The starting design was a nanobody (VHH) modelled against a bacterial corrinoid adenosyltransferase, where it sat across a short loop and the helical stretches on either side. All structures and outcomes described here are computational predictions, untested by experiment.

Target sequence: MSIYTRGGDRGRTRLVGGVRDKDDIRIEAYGTLDEANAFVGDAISRLDPIRDRDLAAHLLEIQQELFDCGADLAALPGKRPYKVHAEMTDRLEPLIDSYLAEALPVQRFIIPGGHPAAAALHVCRVLVRRAERRVVTLSHREEINPEVLRYLNRLSDFFFAAARAINARTGTGDIEYVRSPIVFRNSGGHNPSNPKLNPPDDPGGNA

Starting nanobody sequence: QVQLVESGGGLVQPGRSLRLSCAASGYIVSIGVEAWYRQAPGKQRELVASIIVGDRAGYADSVKGRFTISRDNGKNTVYLQMNSLKPEDTAVYYCNVPSGRYWGQGTQVTVSS

A model of the two together, with the target as the first chain:
Amino acid sequence: MSIYTRGGDRGRTRLVGGVRDKDDIRIEAYGTLDEANAFVGDAISRLDPIRDRDLAAHLLEIQQELFDCGADLAALPGKRPYKVHAEMTDRLEPLIDSYLAEALPVQRFIIPGGHPAAAALHVCRVLVRRAERRVVTLSHREEINPEVLRYLNRLSDFFFAAARAINARTGTGDIEYVRSPIVFRNSGGHNPSNPKLNPPDDPGGNA
Amino acid sequence: QVQLVESGGGLVQPGRSLRLSCAASGYIVSIGVEAWYRQAPGKQRELVASIIVGDRAGYADSVKGRFTISRDNGKNTVYLQMNSLKPEDTAVYYCNVPSGRYWGQGTQVTVSS
């Protein structure tokens, strides 16, 4: 069996039961999720089997759940039960809190980077934020599973927290943005375990 | 739902080898993360070996070069090959799946003259 077809050679793709305009919008959303998932695999490849075995297990589960997100976006509403549900997002929240607690508090925005695994997790973070924007665009025109949006939003926080944890575990640490304002002045340096200090789409403010 | 069953422990002389097995059900070993821990009497449980995606393995310093973790996807089983055993390796050995906090019941390894 060949791994290629030729059905897409003319810049068109078909989805079951969709019109062409809906297919294009849904294909952009699905393609962005596929890209993000590929980079989760890259992040896993950079993990240490002893230091990071917990994170490796969670990222593998997340890769399965990103397929579930794609399946829900590709399905027309009402054709079958949705695969993504609230508990998938709810489970991320205590993990986010636990991973953030591994890192020392910061008073400023941080530069994405550090250890190669942390840098890869930051790539995952921004790609899932882009995927979320594509899904928001789709949701303005077509009915979607709203749990997909909630999941992708929380997942970007998970990748941020995991990247912080990796830099702490490796002794690499996070690099603060030198010209950042001090964002925790009134709390005496309270750490950014509260990620609501910056809007989700602020390019410098996911702290 | 997930069950982990360890086997292959026993009494051996120093310098000999044992191979431990962990048979899994309700969980797919080939796409997971698995680990071996051990607990000596009166001591805390300690990580011995871990295996992740791509069969990438890591080991505690006390066992590097002597122990090898592996898996057989056709049998859905994780192995710990233990060579050059020392009395300090005496412990109950446990198989673990971190993602779900699943543990086996353990298998005793005793290294003694």

Residues are numbered sequentially along each chain, not by an antibody scheme. In the binder's CDR2, R56 hydrogen-bonded to the backbone of target I44, S45 and L47, while S50 bonded to the backbone of target P49 and lay against target R53. Binder I52 rested on target P49 and A56, and binder V53 on target I44 and L60.

From CDR1, V33 met target R53, A56 and A57, and from CDR3, S99 touched target A57. The framework also took part: binder Y37 hydrogen-bonded to target R53, and binder L47 lay against target I50 and R53. Each mutant was built from the best design so far, the incumbent, and compared with it.

## Mutant 1: R56T/S99A

Binding-wise, the R56T/S99A mutant was predicted to be severely impaired. It could not be placed reliably on the target, so its new contacts were unknown. Threonine is probably too short to reach the backbone of target I44, S45 and L47 as arginine had, although the mutation at binder S99, beside target A57, may have shared the blame.

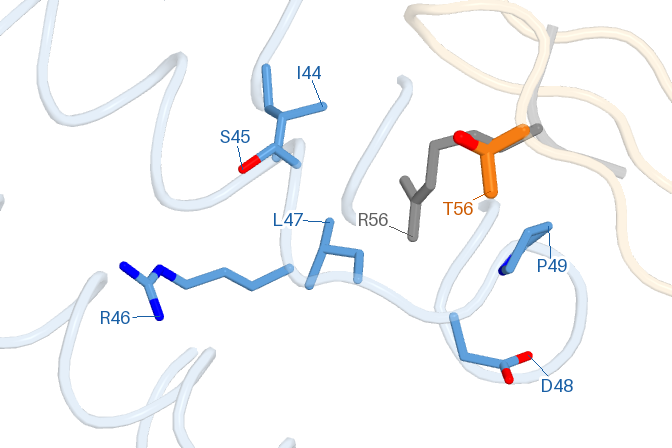
R56T near target I44, S45 and L47, with the old side chain in gray, the new one in orange and target residues in blue. The close-ups each come from a single predicted structure, whose polar contacts are dashed; a bond that most other predictions lack is treated as absent in the text.

## Mutant 2: R56W/G58Y

The predicted affinity of the R56W/G58Y mutant, set against the incumbent, came out far behind, and no dependable pose emerged. Tryptophan is large but lacks arginine's flexible reach and fan of hydrogen-bond donors. Binder G58 had only grazed target P49 and I50, and a tyrosine there may have crowded that loop. The two effects could not be separated.

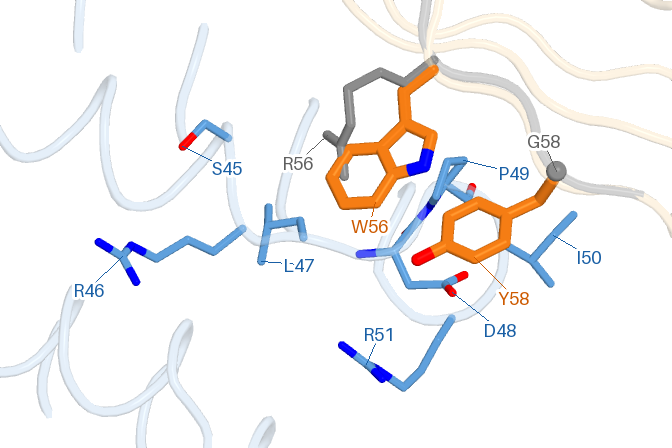
R56W/G58Y laid onto the incumbent's pose, beside target residues S45 to R51.

## Mutant 3: I31D/R56Y

With I31D/R56Y in place, predicted binding fell sharply, and the nanobody's position became uncertain. Tyrosine was unlikely to reproduce the bonds from binder R56 to the target backbone. In CDR1, aspartate also put a charge where I31 had brushed the hydrophobic target L60, so either mutation could have hurt.

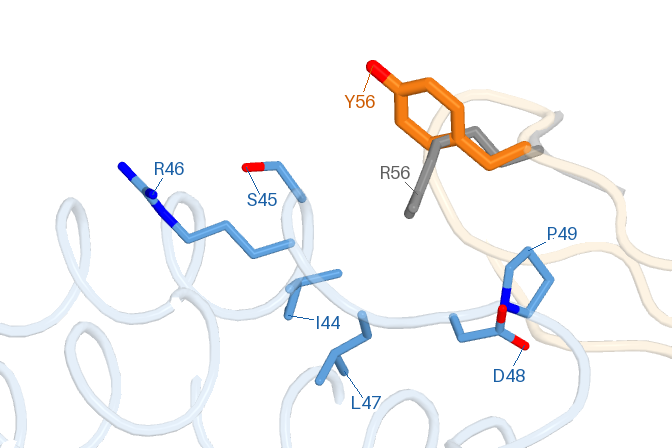
R56Y beside target residues I44 to P49.

## Mutant 4: S30V

With S30V, modelled binding held about steady. Neither serine nor valine at this CDR1 position kept a consistent contact with the target. Elsewhere, binder A35 came against target R53, binder N96 hydrogen-bonded to that same arginine, and binder I52 exchanged target A56 for target L47. These shifts brought no clear benefit, and the starting design remained the incumbent.

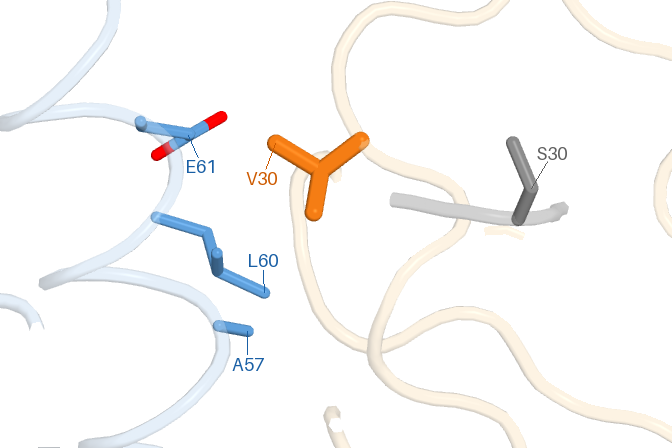
S30V near target A57, L60 and E61, with the old binder laid onto the new pose.

## Mutant 5: S50G/G58Y

In binding terms, the S50G/G58Y mutant was computed to be badly impaired, with no trustworthy placement. Glycine removed the side chain of binder S50, the residue that had bonded to the backbone of target P49 and leaned on target R53. Tyrosine meanwhile added bulk near target P49 and I50, so a lost bond and crowding were both plausible causes.

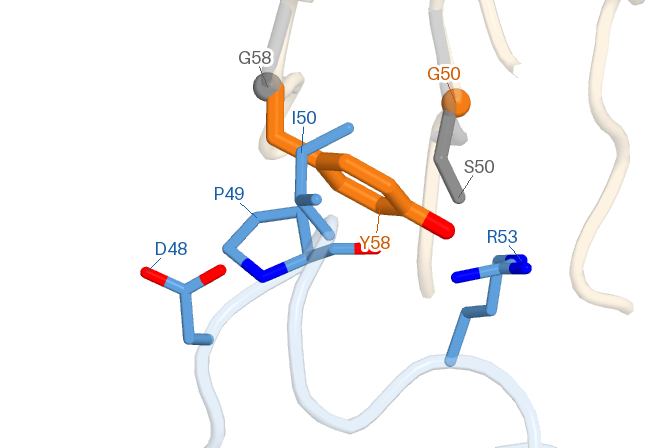
S50G/G58Y laid onto the incumbent's pose, near target P49, I50 and R53.

## Mutant 6: S50N/G58S

The expected affinity of the S50N/G58S mutant came out well behind the incumbent's, and its pose was unresolved. Both replacements were modest and polar, but both enlarged binder residues facing target P49. Asparagine can donate a hydrogen bond as serine does, which suggested that size and geometry mattered beside this loop as well as polarity.

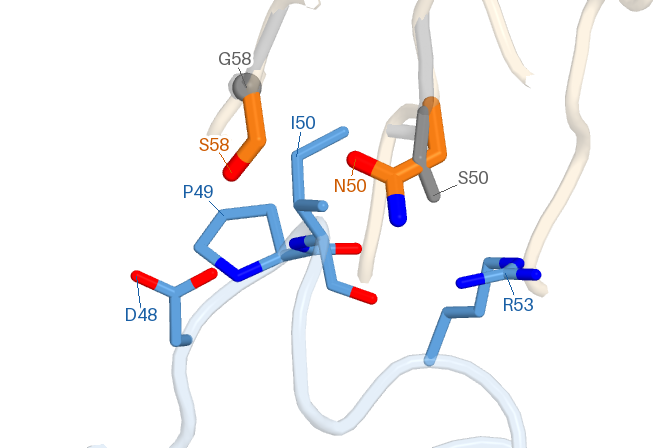
S50N/G58S laid onto the incumbent's pose, beside target D48, P49, I50 and R53.

## Mutant 7: S50G/Y59F

With S50G/Y59F in place, computed binding fell. Binder G50 merely skimmed target P49 and I50, without serine's backbone hydrogen bond or its contact with target R53. Binder F59 grazed target I50 just as tyrosine had, and a new contact between binder I52 and target L47 did not compensate. The missing serine was the likelier cause, though it was not tested alone.

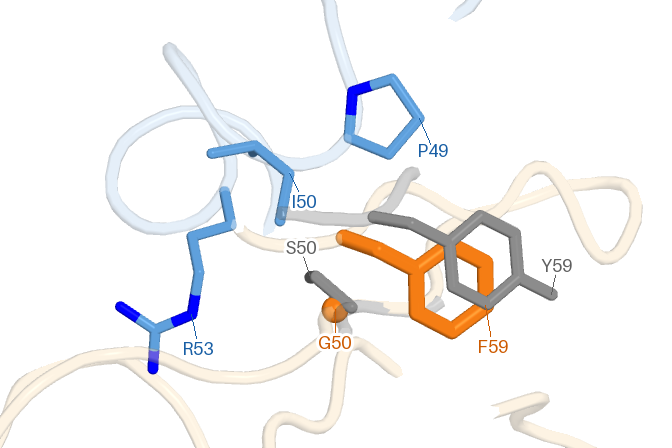
S50G/Y59F beside target P49, I50 and R53.

## Mutant 8: V53P/P98G

With V53P/P98G, predicted binding improved. Binder P53 kept valine's hydrophobic contacts with target I44 and L60, while G98 in CDR3 lightly touched target A57, where proline had made no lasting contact. Binder I52 also gained target L47, and binder N96 formed a hydrogen bond to target R53.

Proline restricts a backbone and glycine frees it, so a firmer CDR2 or a more pliable CDR3 may have helped the nanobody settle. Neither mutation could be credited alone, and both were carried forward in the new incumbent.

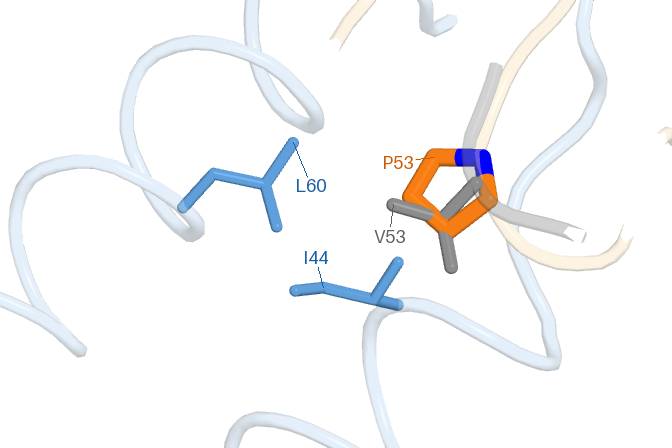
V53P beside target I44 and L60.

## Mutant 9: S50W/N96Y

Binding-wise, the S50W/N96Y mutant was predicted to be heavily impaired. In the incumbent, binder S50 and N96 both hydrogen-bonded to target R53, and S50 also held the backbone of target P49. Large aromatic rings probably disrupted this compact polar arrangement, but there was no reliable pose to show how.

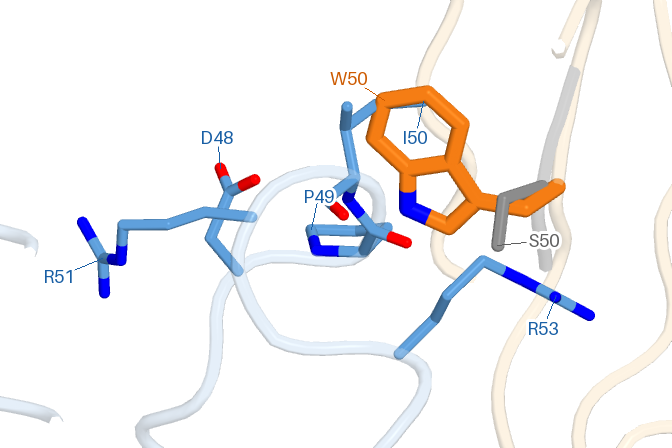
S50W laid onto the incumbent's pose, near target P49, I50 and R53.

## Mutant 10: R56V

The modelled affinity of the R56V mutant, set against the incumbent, came out far behind. Arginine had lain along target S45 and bonded to the backbone of target I44, S45 and L47, whereas valine only rested on target P49.

This single mutation isolated the value of binder R56. Where a helix ends, backbone carbonyls are left without their usual partners, and a long, positively charged donor suits them. Valine's inability to donate side-chain hydrogen bonds probably explained the loss.

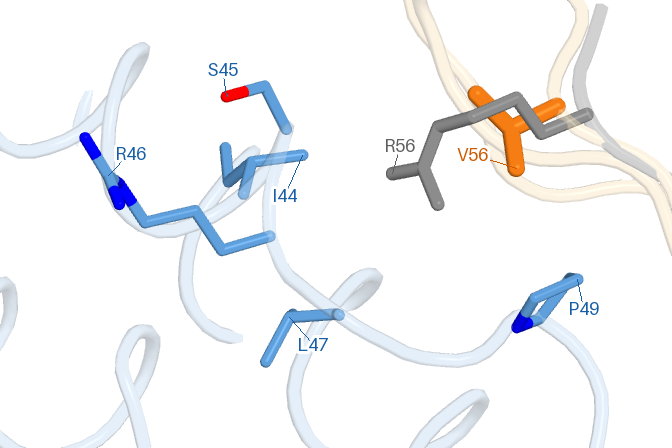
R56V beside target I44, S45, L47 and P49.

## Mutant 11: S50Q/G58W

With S50Q/G58W in place, expected binding dropped steeply, and no convincing pose was found. Glutamine may have been too long to reproduce serine's bonds to target P49 and R53. Tryptophan put the largest side chain where glycine had just reached target P49 and I50, so crowding could have come from either position.

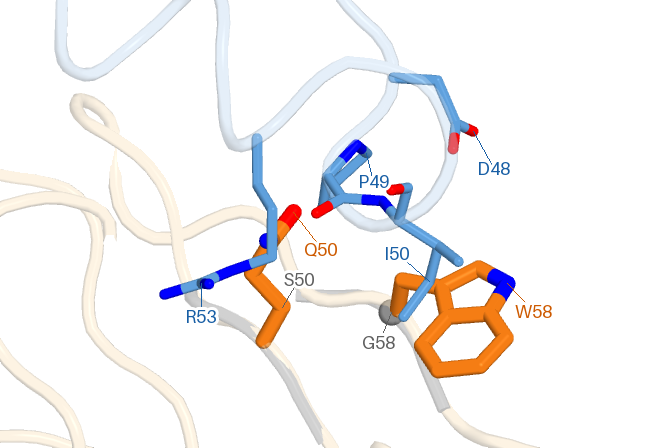
S50Q/G58W laid onto the incumbent's pose, near target D48, P49, I50 and R53.

## Mutant 12: R56Q

With R56Q, predicted binding weakened. Glutamine still lay against target S45 and bonded to the backbone of target I44 and S45, but the bond to target L47 was gone. The penalty was milder than with valine, consistent with a shorter, neutral donor doing only part of arginine's job.

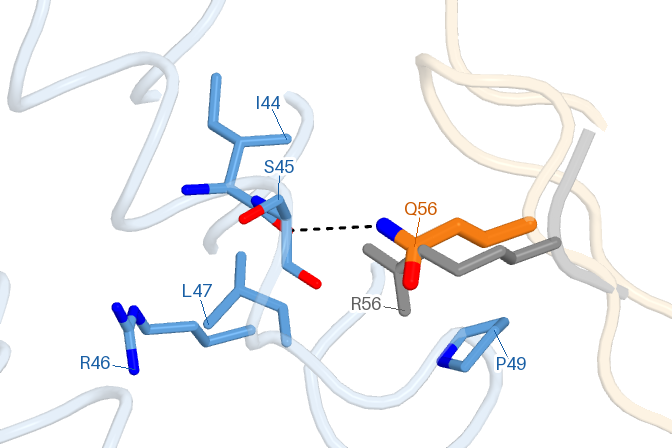
R56Q beside target I44, S45 and L47.

## Mutant 13: S50R

As for binding, the S50R mutant was computed to be greatly impaired, and it could not be positioned with confidence. Serine had bonded to both the backbone of target P49 and target R53. Arginine was probably too large for that space and would have brought a positive charge close to another. A mutation at binder position 50 was thus enough by itself to unsettle the modelled complex.

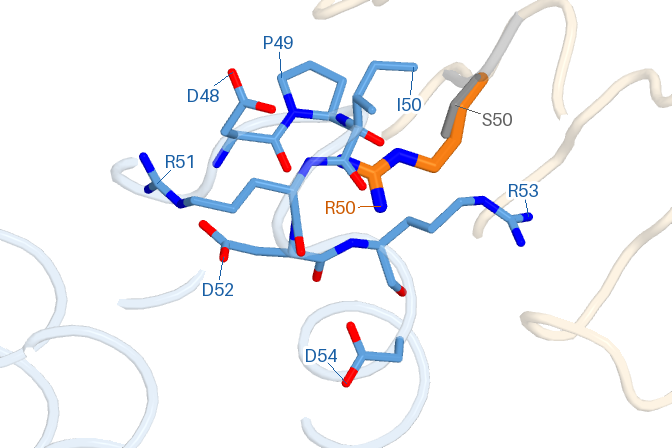
S50R laid onto the incumbent's pose, beside target residues D48 to D54.

## Mutant 14: A35Q/I52L

The predicted affinity of the A35Q/I52L mutant came out ahead of the incumbent's. Binder A35 had scarcely reached target R53, whereas the longer glutamine lay against it. Binder L52 kept isoleucine's contacts with target L47, P49 and A56. The gain came even though binder P53 lost contact with target I44 and binder N96 lost its bond to target R53.

Glutamine may have filled a gap, or leucine's different branching may have fitted the hydrophobic patch better. Both mutations passed into the new incumbent.

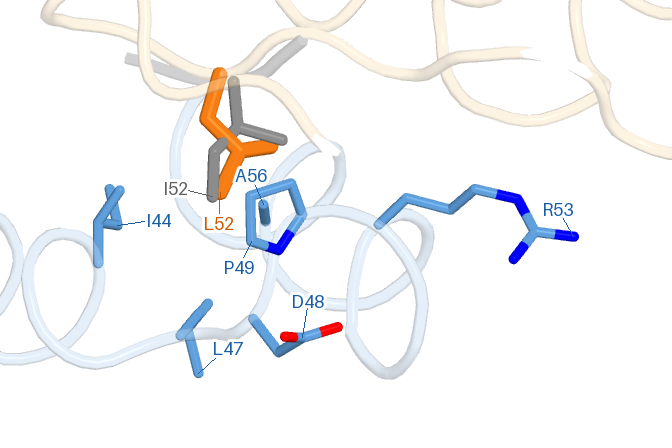
I52L among target L47, P49, R53 and A56.

## Mutant 15: Y59M

With Y59M in place, modelled binding stayed roughly level. Methionine, like tyrosine, made only glancing contact with target I50, suggesting that the ring at this peripheral position contributed little. The mutation was not kept.

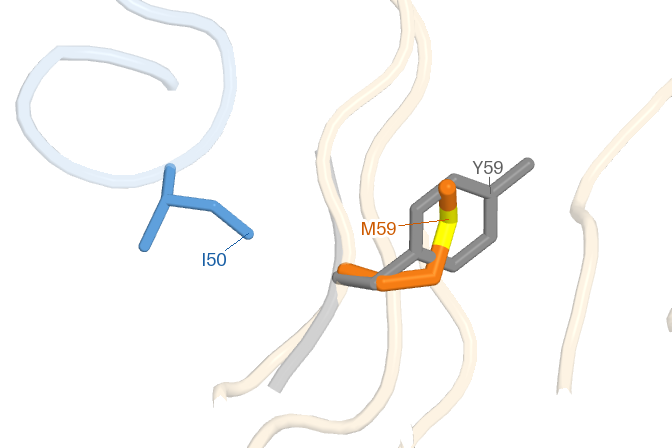
Y59M beside target I50.

## Mutant 16: S30V

With S30V, now made in the current incumbent, predicted binding improved. Serine had lacked a stable contact, but valine settled against target A57, a small nonpolar partner suited to its methyl groups. Binder V29 also gained contact with target E61, binder V33 with target L60, and binder S50 fitted against target P49.

The same mutation had been about neutral in the starting design. The intervening mutations had perhaps positioned CDR1 so that valine could reach the helix, showing how a substitution's value can depend on its background. S30V was kept.

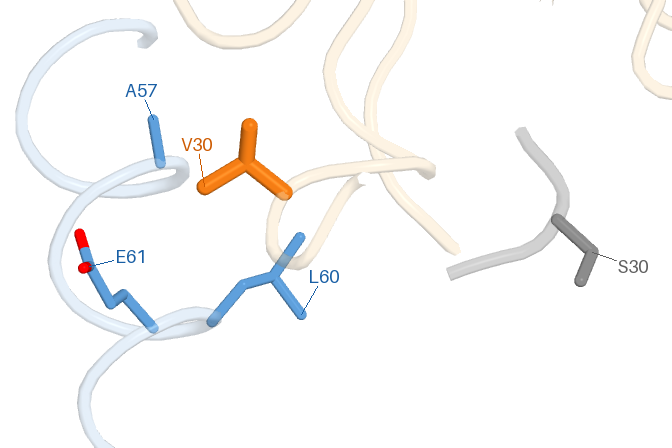
S30V beside target A57, L60 and E61, with the previous binder laid onto the new pose.

## The final design and what the target wants

The best design overall carried S30V/A35Q/I52L/V53P/P98G. It was predicted to bind far better than the starting design, with a confidently modelled interface.

Final nanobody sequence: QVQLVESGGGLVQPGRSLRLSCAASGYIVVIGVEQWYRQAPGKQRELVASILPGDRAGYADSVKGRFTISRDNGKNTVYLQMNSLKPEDTAVYYCNVGSGRYWGQGTQVTVSS

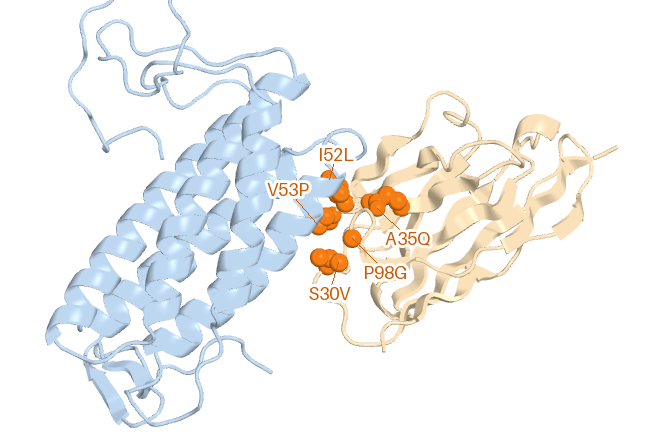
The whole final complex, with the target in pale blue, the binder in pale orange and the side chains that differ from the start as orange spheres.

The predictions favored a binder that held the target's exposed backbone from CDR2. Binder position 56 called for a long donor, with arginine the best of those tried; in the final design it bonded to the backbone of target I44 and L47 and lay against S45. Binder position 50 called for a small, polar serine to meet the backbone of target P49.

Around these anchors, the favored design used compact nonpolar side chains: binder L52 on target L47, P49 and A56, binder P53 on target I44 and L60, binder V30 on target A57, and binder V33 on target A56, A57 and L60. Target R53 was surrounded by binder Q35, L47 and S99 and hydrogen-bonded by binder Y37. Binder S99 also bonded to the backbone of target D54, while target E61 met binder V29 and formed a salt bridge with binder R101. Most of these supporting residues were never tested individually.

The predictions argued against replacing binder R56 and against enlarging or removing the side chain of binder S50. Glycine looked the safest choice at binder position 58, although it was only ever mutated together with one of those anchors.